Engineer: A tryptophan sits in a loop at the tail of an otherwise helical site. The target is a Streptomyces proline dehydrogenase, or possibly one domain of it, and the design is a 64-residue minibinder.

Target sequence: MSSLFALAGVLLGAGTTAWADRRRWHRDSVTRLLEIRTAVYAEYLAAMEDTGRALLRVLAATTGDERRREAEAAITAFKLGGVRQRIHVLAPADVIQVADEVMRTMRRARDYVATADQQDIQGLRAMKDTVGTARNRFQEAARRDVRDLLAGTASWET

Starting binder: SDDDEELAAAYAEAMELLEGMSLLTTIEAAQMFLEGLRRNGSSPKNRIRALREVIRFLRRKAAE

Predicted structure:
């Protein structure tokens, strides 16, 4: 009789400890994920801005065959592709999708800059609007992910 | 408990303020919250304190 109660007490104690350890691990994991994701999203935003600025500088300052080479240099100079690969490892699918859209759009901006007529004001505006839309979609998806992770660090019950 | 209600209220206010914020401001708020937990620990009272610091920051950003 008493052996069954002692065994039940040990099993309940062991289960309670494992459950508490698992909950602590989950809280620490979400907190760490939030820290890592906020850093990579900030880096991707900075890379987008730097790349876009560099492409516009090439359009303004470079002519002829040199423009294609300088546009290619601009798109690789600021680690946009490398940060995108880290997003593929770290981020949820909806953020990955809009990050890839940003990269595709920057490649189109590179190709535009390589061949564009500097006097084509409408073409430049259209390309800037396309880049801005992709950036806004990334910002919205990333903001939603950061907000959800922040809410998740507060709801650690269960 | 009173801490659970206060924590829920603080999170609700922070989430409402974040609706109008940029990604960079949202990242800053999240990092400020995390730094508060790292400095003081993750007890319910310390989470409430960290969120109140975030709310003050977000209110300042909203007024700019």
């Amino acid at each position: 009789m008493s052996s069954l109660f002692a065994l039940a007490g040990v099993l309940l104690g062991a289960g309670t400890t494992a459950w508490a350890d698992r909950r602590r691990w989950h809280r620490d994991s979400v907190t760490r994920l939030l820290e890592i994701r906020t850093a990579v999203y900030a880096e991707y935003l900075a890379a987008m801005e730097d790349t876009g600025r560099a492409l516009l500088r090439v359009l303004a300052a470079t002519t002829g065959d040199e423009r294609r080479r300088e546009a290619e240099a601009a798109i690789t100079a600021f680690k946009l592709g490398g940060v995108r690969q880290r997003i593929h490892v770290l981020a949820p699918a909806d953020v990955i999708q809009v990050a890839d859209e940003v990269m595709r759009t920057m490649r189109r901006a590179r190709d535009y800059v390589a061949t564009a007529d500097q006097q084509d004001i409408q073409g430049l505006r259209a390309m800037k609007d396309t880049v801005g839309t992709a950036r806004n979609r990334f910002q919205e998806a990333a903001r939603r992910d950061v907000r959800d992770l922040l809410a998740g660090t507060a709801s650690w019950e269960t | 408990s009173d801490d659970d209600e206060e924590l829920a209220a603080a999170y609700a206010e922070a989430m409402e303020l974040l609706e109008g914020m940029s990604l960079l401001t949202t990242i800053e708020a999240a990092q400020m919250f995390l730094e508060g937990l790292r400095r003081n620990g993750s007890s319910p009272k310390n989470r409430i304190r960290a969120l109140r610091e975030v709310i003050r920051f977000l209110r300042r950003k909203a007024a700019e």

Analyst: That tryptophan is the target's Trp156. Every structure and binding outcome here is computed, and none is measured. Each mutant is compared with the parent sequence, meaning the best design so far.

Engineer: Were the binder to carry p.Tyr11Phe and p.Glu19Met, how would it fare?

Analyst: Likely worse than the parent sequence. In the binder's first helix, Tyr11 rests against target Ala151 and Ala154, and Glu19 forms a salt bridge with target Arg147. Phenylalanine drops a hydroxyl and methionine drops the charge. The mutant has no reliable placement on the target, and either swap could be responsible.

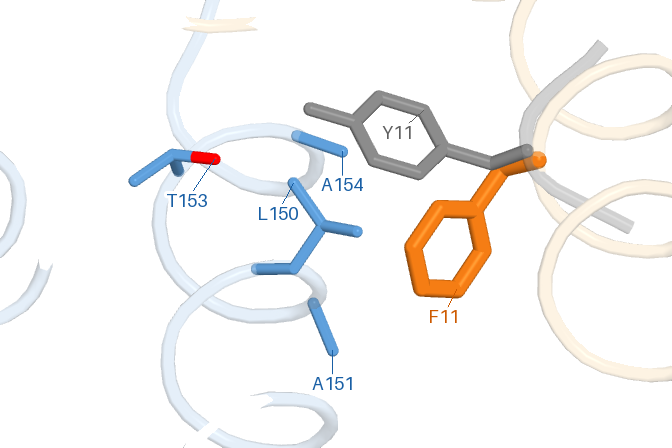
The p.Tyr11Phe swap near target Ala151 and Ala154, with the old side chain gray, the new one orange and target residues blue. Throughout, dashed lines are the polar contacts of just the one model drawn; only those that persist from model to model count as bonds in the text.

Engineer: How would you classify p.Leu23Lys?

Analyst: Strongly affinity-reducing, by prediction. Leu23, in the binder's second helix, nestles among target Leu45, Gln139, Ala142 and Arg143. With lysine, no dependable binding arrangement emerges. I infer that a positive charge suits neither the nonpolar surfaces there nor the neighboring arginine.

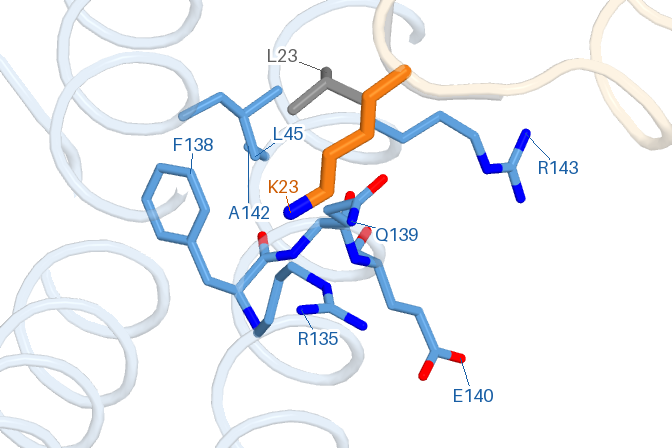
The p.Leu23Lys swap laid onto the earlier design's pose, near target Leu45, Gln139, Ala142 and Arg143.

Engineer: What would you anticipate from p.Leu7Phe with p.Tyr11Asp?

Analyst: A decline in predicted binding. Binder Leu7 only grazes target Ala154 and Trp156, and phenylalanine adds bulk at that edge. Aspartate puts a charge where Tyr11 meets two target alanines, which offer it no partner. That may be the cost, but the mutant's position is uncertain and the swaps are not separated.

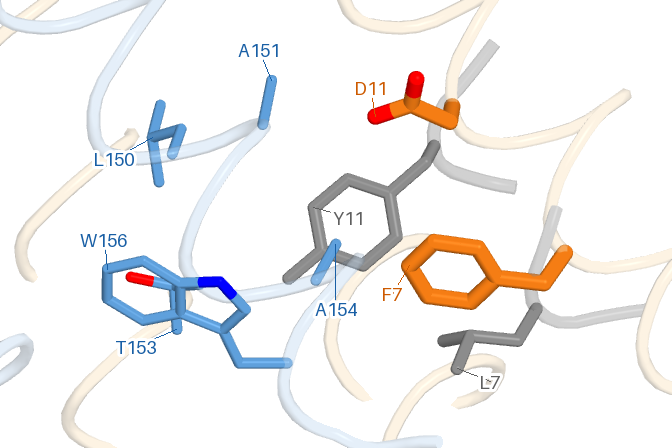
The p.Leu7Phe and p.Tyr11Asp swaps near target Ala151, Ala154 and Trp156.

Engineer: Do p.Leu24Val and p.Ser42Val compromise binding?

Analyst: Yes, severely, in the prediction. Binder Leu24 leans on target Leu45, while Ser42, in a binder loop, just brushes target Arg27. Valine shortens the first side chain and makes the second nonpolar. Lost reach or a disturbed loop could each explain why the complex is no longer well defined.

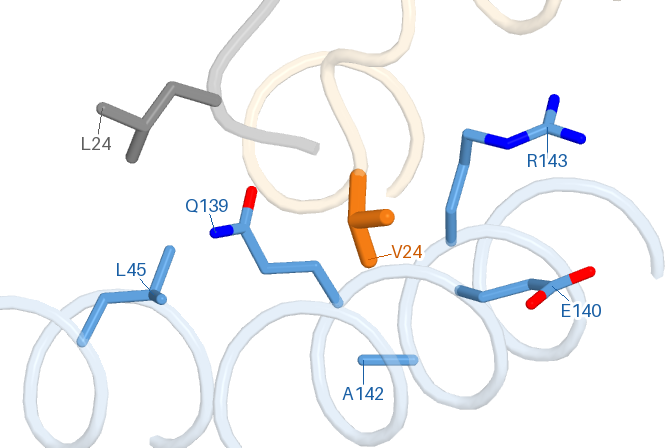
The p.Leu24Val swap laid onto the earlier design's pose, near target Leu45 and Ala142.

Engineer: Would p.Arg38Leu be preferred over the parent sequence?

Analyst: No, the parent sequence is predicted to bind far better. Arg38, in the binder's second helix, makes a salt bridge with target Glu35. Leucine cannot, and the mutant finds no convincing fit. Since this swap comes alone, it suggests that a positive charge matters here.

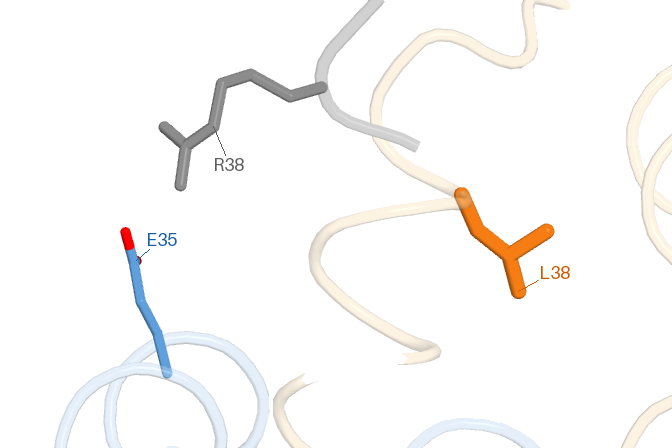
The p.Arg38Leu swap laid onto the earlier design's pose, near target Glu35.

Engineer: Is p.Tyr11Met with p.Ile27Tyr good or bad news?

Analyst: Bad news: predicted binding suffers. Binder Ile27 fits against target Thr38 and Ala42, where a tyrosine ring may be too bulky. Methionine also replaces the ring facing the target's alanines with a flexible chain. With the mutant's placement unresolved, I cannot divide the blame.

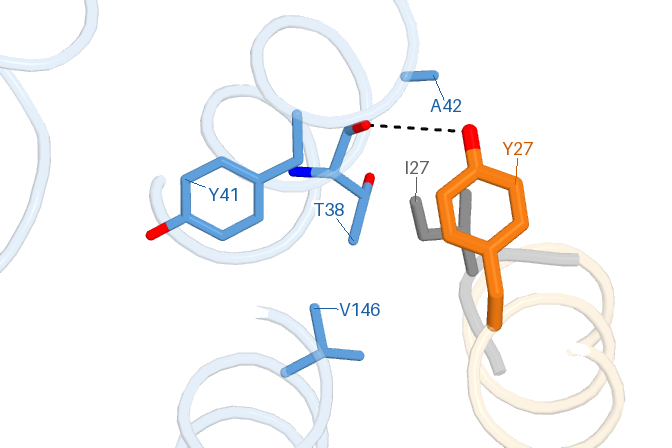
The p.Ile27Tyr swap near target Thr38, Tyr41, Ala42 and Val146.

Engineer: How would a mutant carrying p.Ile27Asn and p.Arg47Met fare?

Analyst: Likely far worse than the parent sequence. Asparagine brings a polar amide to the nonpolar contact Ile27 makes. Arg47, in the binder's third helix, hydrogen-bonds to the backbone of target Thr153, which methionine's side chain cannot do. Both losses are plausible, though no trustworthy model of the complex confirms either.

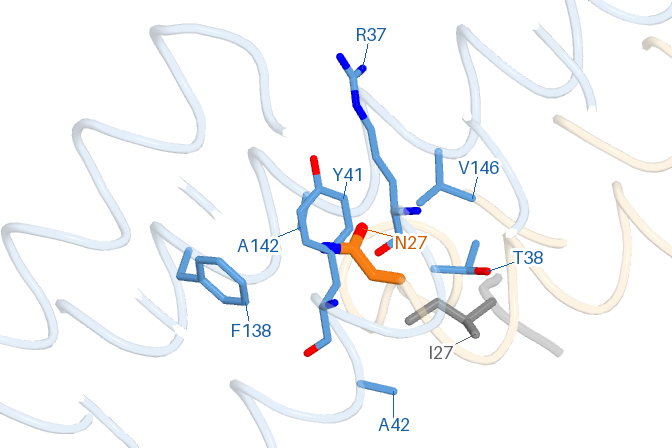
The p.Ile27Asn swap laid onto the earlier design's pose, near target Thr38, Tyr41 and Ala42.

Engineer: Where would you class p.Leu24Lys with p.Arg38Met?

Analyst: As affinity-reducing, by prediction. Lysine puts a charge into the binder's greasy contact with target Leu45, and methionine removes the charge that pairs with target Glu35. The binding arrangement becomes uncertain. This agrees with the leucine result at binder position 38 without isolating the cause.

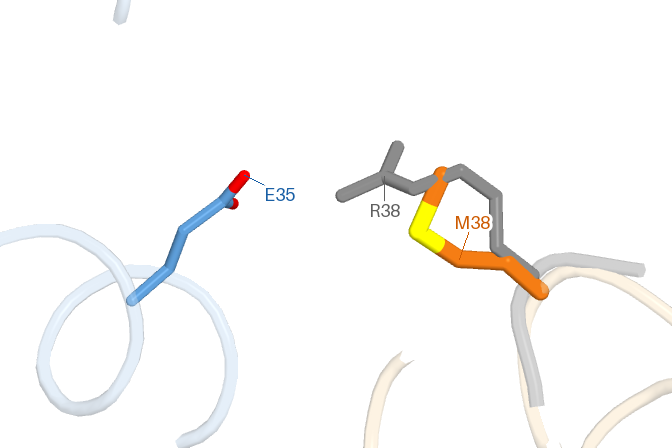
The p.Arg38Met swap near target Glu35.

Engineer: What outcome would you expect from p.Gln31Arg and p.Arg47Ile?

Analyst: A steep decline in modelled binding. Binder Gln31 hydrogen-bonds to target Thr38, and arginine is longer and charged, so it may not keep that geometry. Isoleucine cannot supply the bond from Arg47 to the target backbone. Where this mutant would sit is unclear, as is each swap's share.

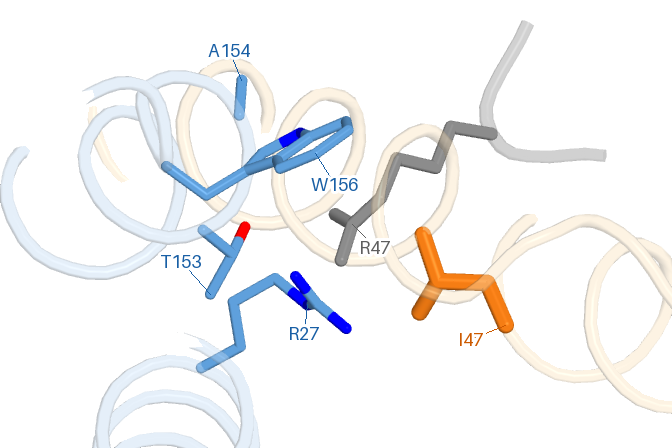
The p.Arg47Ile swap laid onto the earlier design's pose, near target Thr153, Ala154 and Trp156.

Engineer: Does combining p.Glu19Ala and p.Phe33Trp compromise binding?

Analyst: Yes, it is predicted to. Alanine gives up the salt bridge to target Arg147. Phe33, in the binder's second helix, lies against target Leu150 and Thr153, where the larger tryptophan may not fit. Either could be why the mutant cannot be placed reliably.

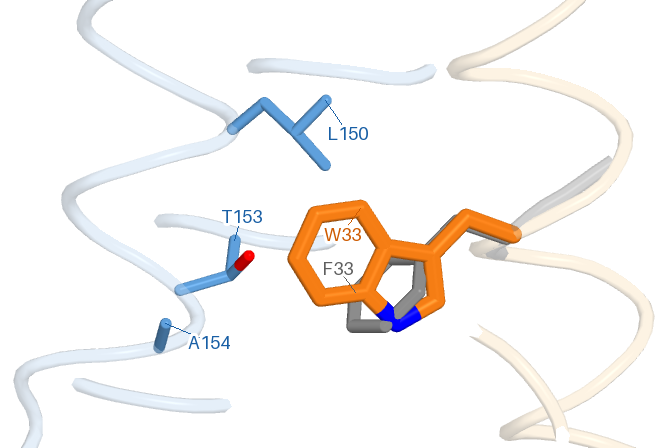
The p.Phe33Trp swap laid onto the earlier design's pose, near target Leu150, Thr153 and Ala154.

Engineer: Would p.Leu23Val with p.Leu34Met be preferred for engaging the target?

Analyst: No, the parent sequence is expected to bind better. Valine has less reach into the patch around target Ala142. The binder's Leu34 meets the target's Thr31, Leu34 and Glu35, and methionine changes its shape. Both swaps stay nonpolar, yet no clear fit emerges, so shape may matter at one position or both.

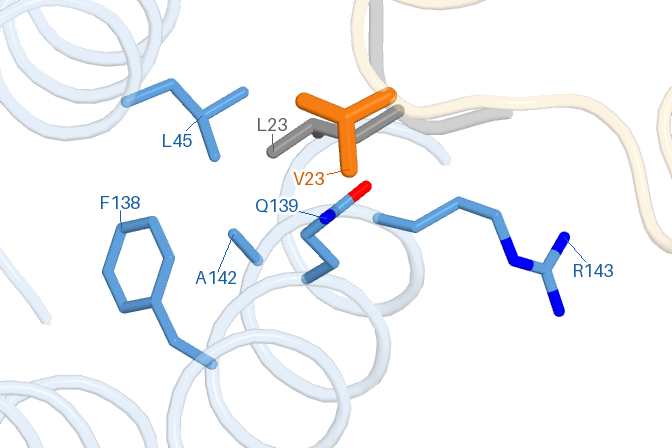
The p.Leu23Val swap laid onto the earlier design's pose, near target Leu45, Gln139, Ala142 and Arg143.

Engineer: What's the news on p.Pro44Leu with p.Arg47Ile?

Analyst: Predicted binding suffers badly. Pro44, in the binder's third helix, sits against target Trp156, and leucine gives up its rigid ring. Isoleucine again removes the hydrogen bond to target Thr153, and the complex is poorly defined. Every mutant lacking Arg47 so far does much worse, although each carries another swap.

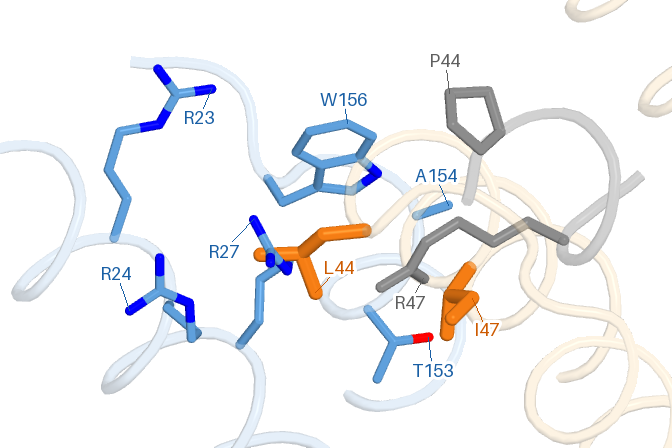
The p.Pro44Leu and p.Arg47Ile swaps laid onto the earlier design's pose, near target Thr153 and Trp156.

Engineer: Were the binder to carry p.Gly36Met, how would it compare?

Analyst: Likely far better, and this mutant becomes the parent sequence. Neither residue at binder position 36 keeps a steady contact with the target, and the bond from binder Gln31 to target Thr38 disappears, so contacts do not explain the gain. Methionine favors helices much more than glycine does and may steady the second helix, which carries much of the interface.

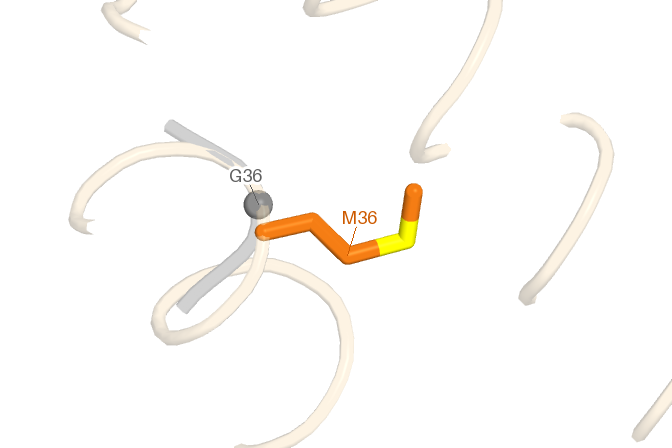
The p.Gly36Met swap, with no target residue close enough to be drawn.

Engineer: How do you classify p.Leu24Arg with p.Pro44Ile?

Analyst: Strongly affinity-reducing, by prediction. In the new parent sequence, neither Leu24 nor Pro44 holds a steady target contact. Arg24 gains a salt bridge with target Glu49, while Ile44 gains nothing. The contacts leave the loss unexplained, though replacing proline might disturb the third helix. An added salt bridge does not guarantee a better design.

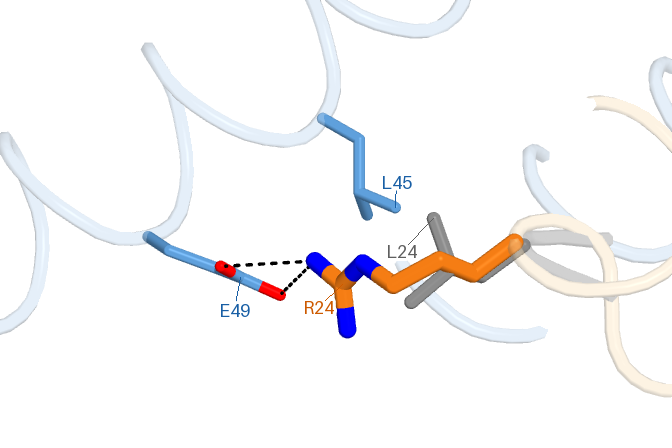
The p.Leu24Arg swap near target Leu45 and Glu49.

Engineer: What would you anticipate from p.Ala14Val and p.Ala50Tyr?

Analyst: An improvement in predicted binding, and both swaps join the parent sequence. Neither alanine has a steady target contact. Val14, in the first helix, lightly touches target Leu150, while Tyr50, in the third, makes no lasting contact. Binder Leu37 and Ser42 now meet target Trp156, and binder Leu18 loses its packing against target Arg147. The added bulk may adjust how the helices sit, but neither swap earns the credit alone.

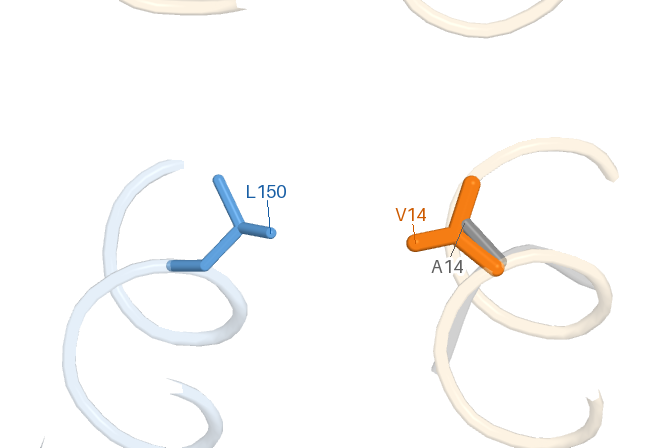
The p.Ala14Val swap near target Leu150.

Engineer: Do p.Leu23Glu and p.Arg38Glu compromise binding?

Analyst: Yes, heavily, according to the prediction. One glutamate puts a charge where binder Leu23 lies against target Gln139, Ala142 and Arg143. Binder Arg38 has no steady contact in this parent sequence, but a glutamate there could repel target Glu35. The mutant has no credible placement, which fits the earlier single swaps at both positions.

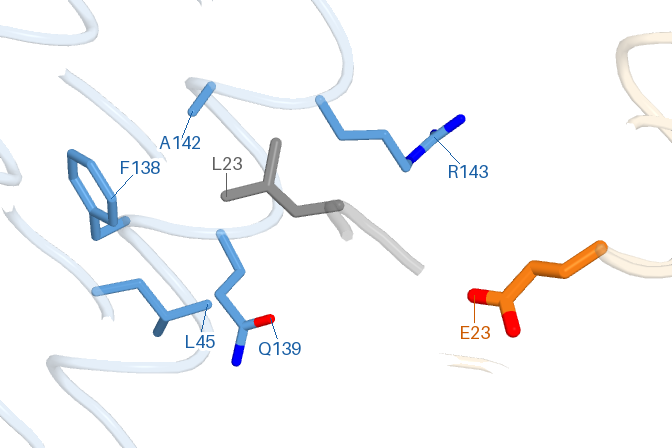
The p.Leu23Glu swap laid onto the earlier design's pose, near target Gln139, Ala142 and Arg143.

Engineer: Would p.Met15Ala with p.Ile27Val be preferred?

Analyst: No, the parent sequence is predicted to bind far better. Met15, in the binder's first helix, spreads over target Arg147, Leu150 and Ala151, and Ile27 covers target Thr38 and Ala42. Both swaps trim nonpolar surface, and the fit becomes uncertain. Gaps at one or both places are a reasonable inference.

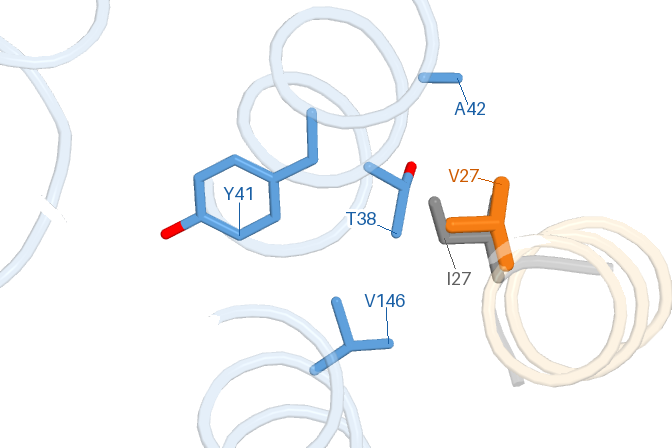
The p.Ile27Val swap near target Thr38, Tyr41, Ala42 and Val146.

Engineer: Is p.Thr26Tyr good or bad news?

Analyst: Very bad news for predicted binding. Thr26, in the binder's second helix, touches target Arg143 and Val146. Tyrosine keeps both and adds packing and a hydrogen bond with target Arg147, while binder Leu23 reaches target Leu45. However, binder Phe33 loses target Thr153, and binder Leu37 and Ser42 lose target Trp156. The large ring may tilt the binder away from the target's tail.

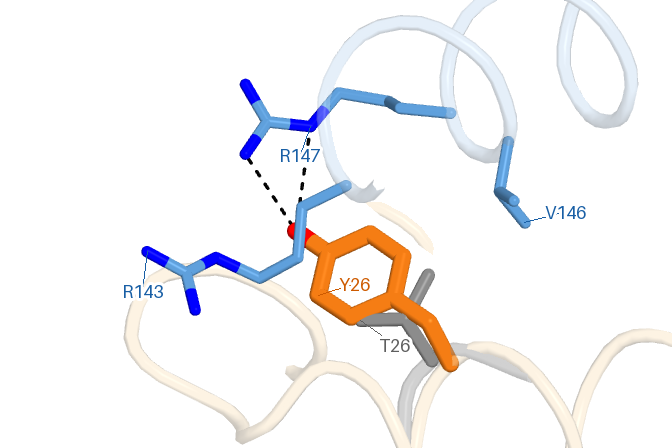
The p.Thr26Tyr swap near target Arg143, Val146 and Arg147.

Engineer: How would the binder fare with p.Tyr11Val and p.Arg38Lys?

Analyst: Likely better, and both swaps are kept. In the parent sequence, Tyr11 hydrogen-bonds to target Thr153 and lies against it and Ala154, whereas Val11 simply rests on Ala151. Lys38 forms the salt bridge with target Glu35 that Arg38 no longer holds. Binder Leu18 and Thr26 gain packing on target Arg147, and Phe33 on target Ala154. Binder Met15 loses target Leu150, and Leu37 and Ser42 lose target Trp156. The restored charge pair may help, but the swaps are not separated.

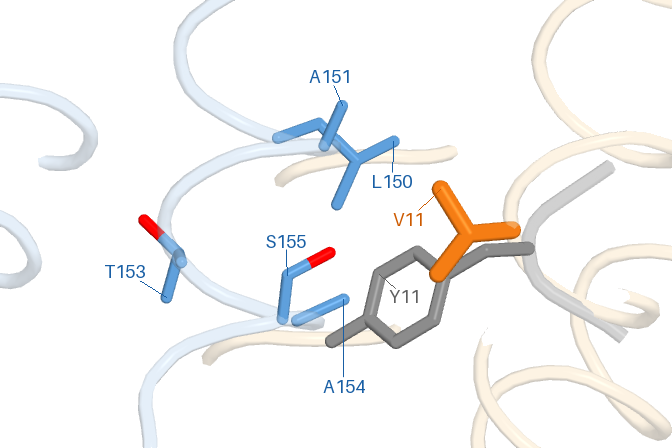
The p.Tyr11Val swap near target Ala151, Thr153 and Ala154.

Engineer: Which design is best overall?

Analyst: That last mutant, which carries p.Tyr11Val, p.Ala14Val, p.Gly36Met, p.Arg38Lys and p.Ala50Tyr. It is predicted to bind far better than the starting design, with a confidently modelled interface.

Final binder: SDDDEELAAAVAEVMELLEGMSLLTTIEAAQMFLEMLKRNGSSPKNRIRYLREVIRFLRRKAAE

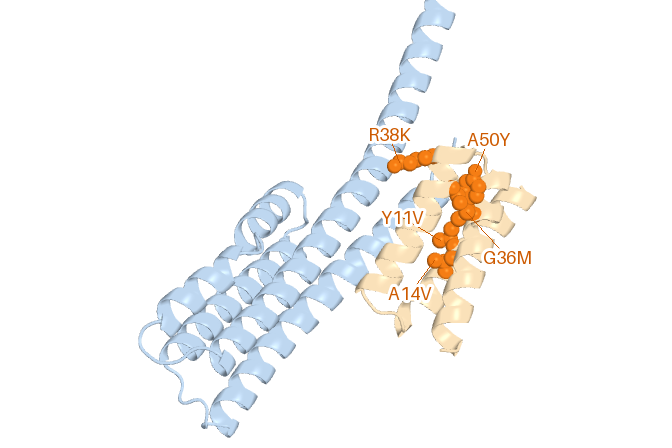
The whole final complex, with the target pale blue, the binder pale orange and side chains that differ from the start as orange spheres.

Engineer: So what does this target want from a binder?

Analyst: The predictions favor a mostly nonpolar face on the binder's second helix: Leu23 at target Ala142 and Arg143, Leu24 at target Leu45, Ile27 at target Thr38, Tyr41 and Ala42, Phe33 at target Leu150, and Ala30 and Leu34 at the target's Leu34. A small Thr26 suits target Val146. From the first helix, Met15 covers target Arg147 and Ala151, and valine suffices at position 11.

Around that face, they favor a positive residue at binder position 38 for target Glu35, Glu19 for target Arg147, and Arg47 bonding to the backbone of target Ala154 and Trp156. The case for Glu19, Arg47 and most of the nonpolar positions rests on contacts and paired swaps, so it is less certain. Away from the interface, methionine is strongly favored over glycine at binder position 36.

The predictions argue against a charge at binder position 23, a large ring at 26, loss of the positive charge at 38 and, more tentatively, trimming the nonpolar side chains at 15 and 27.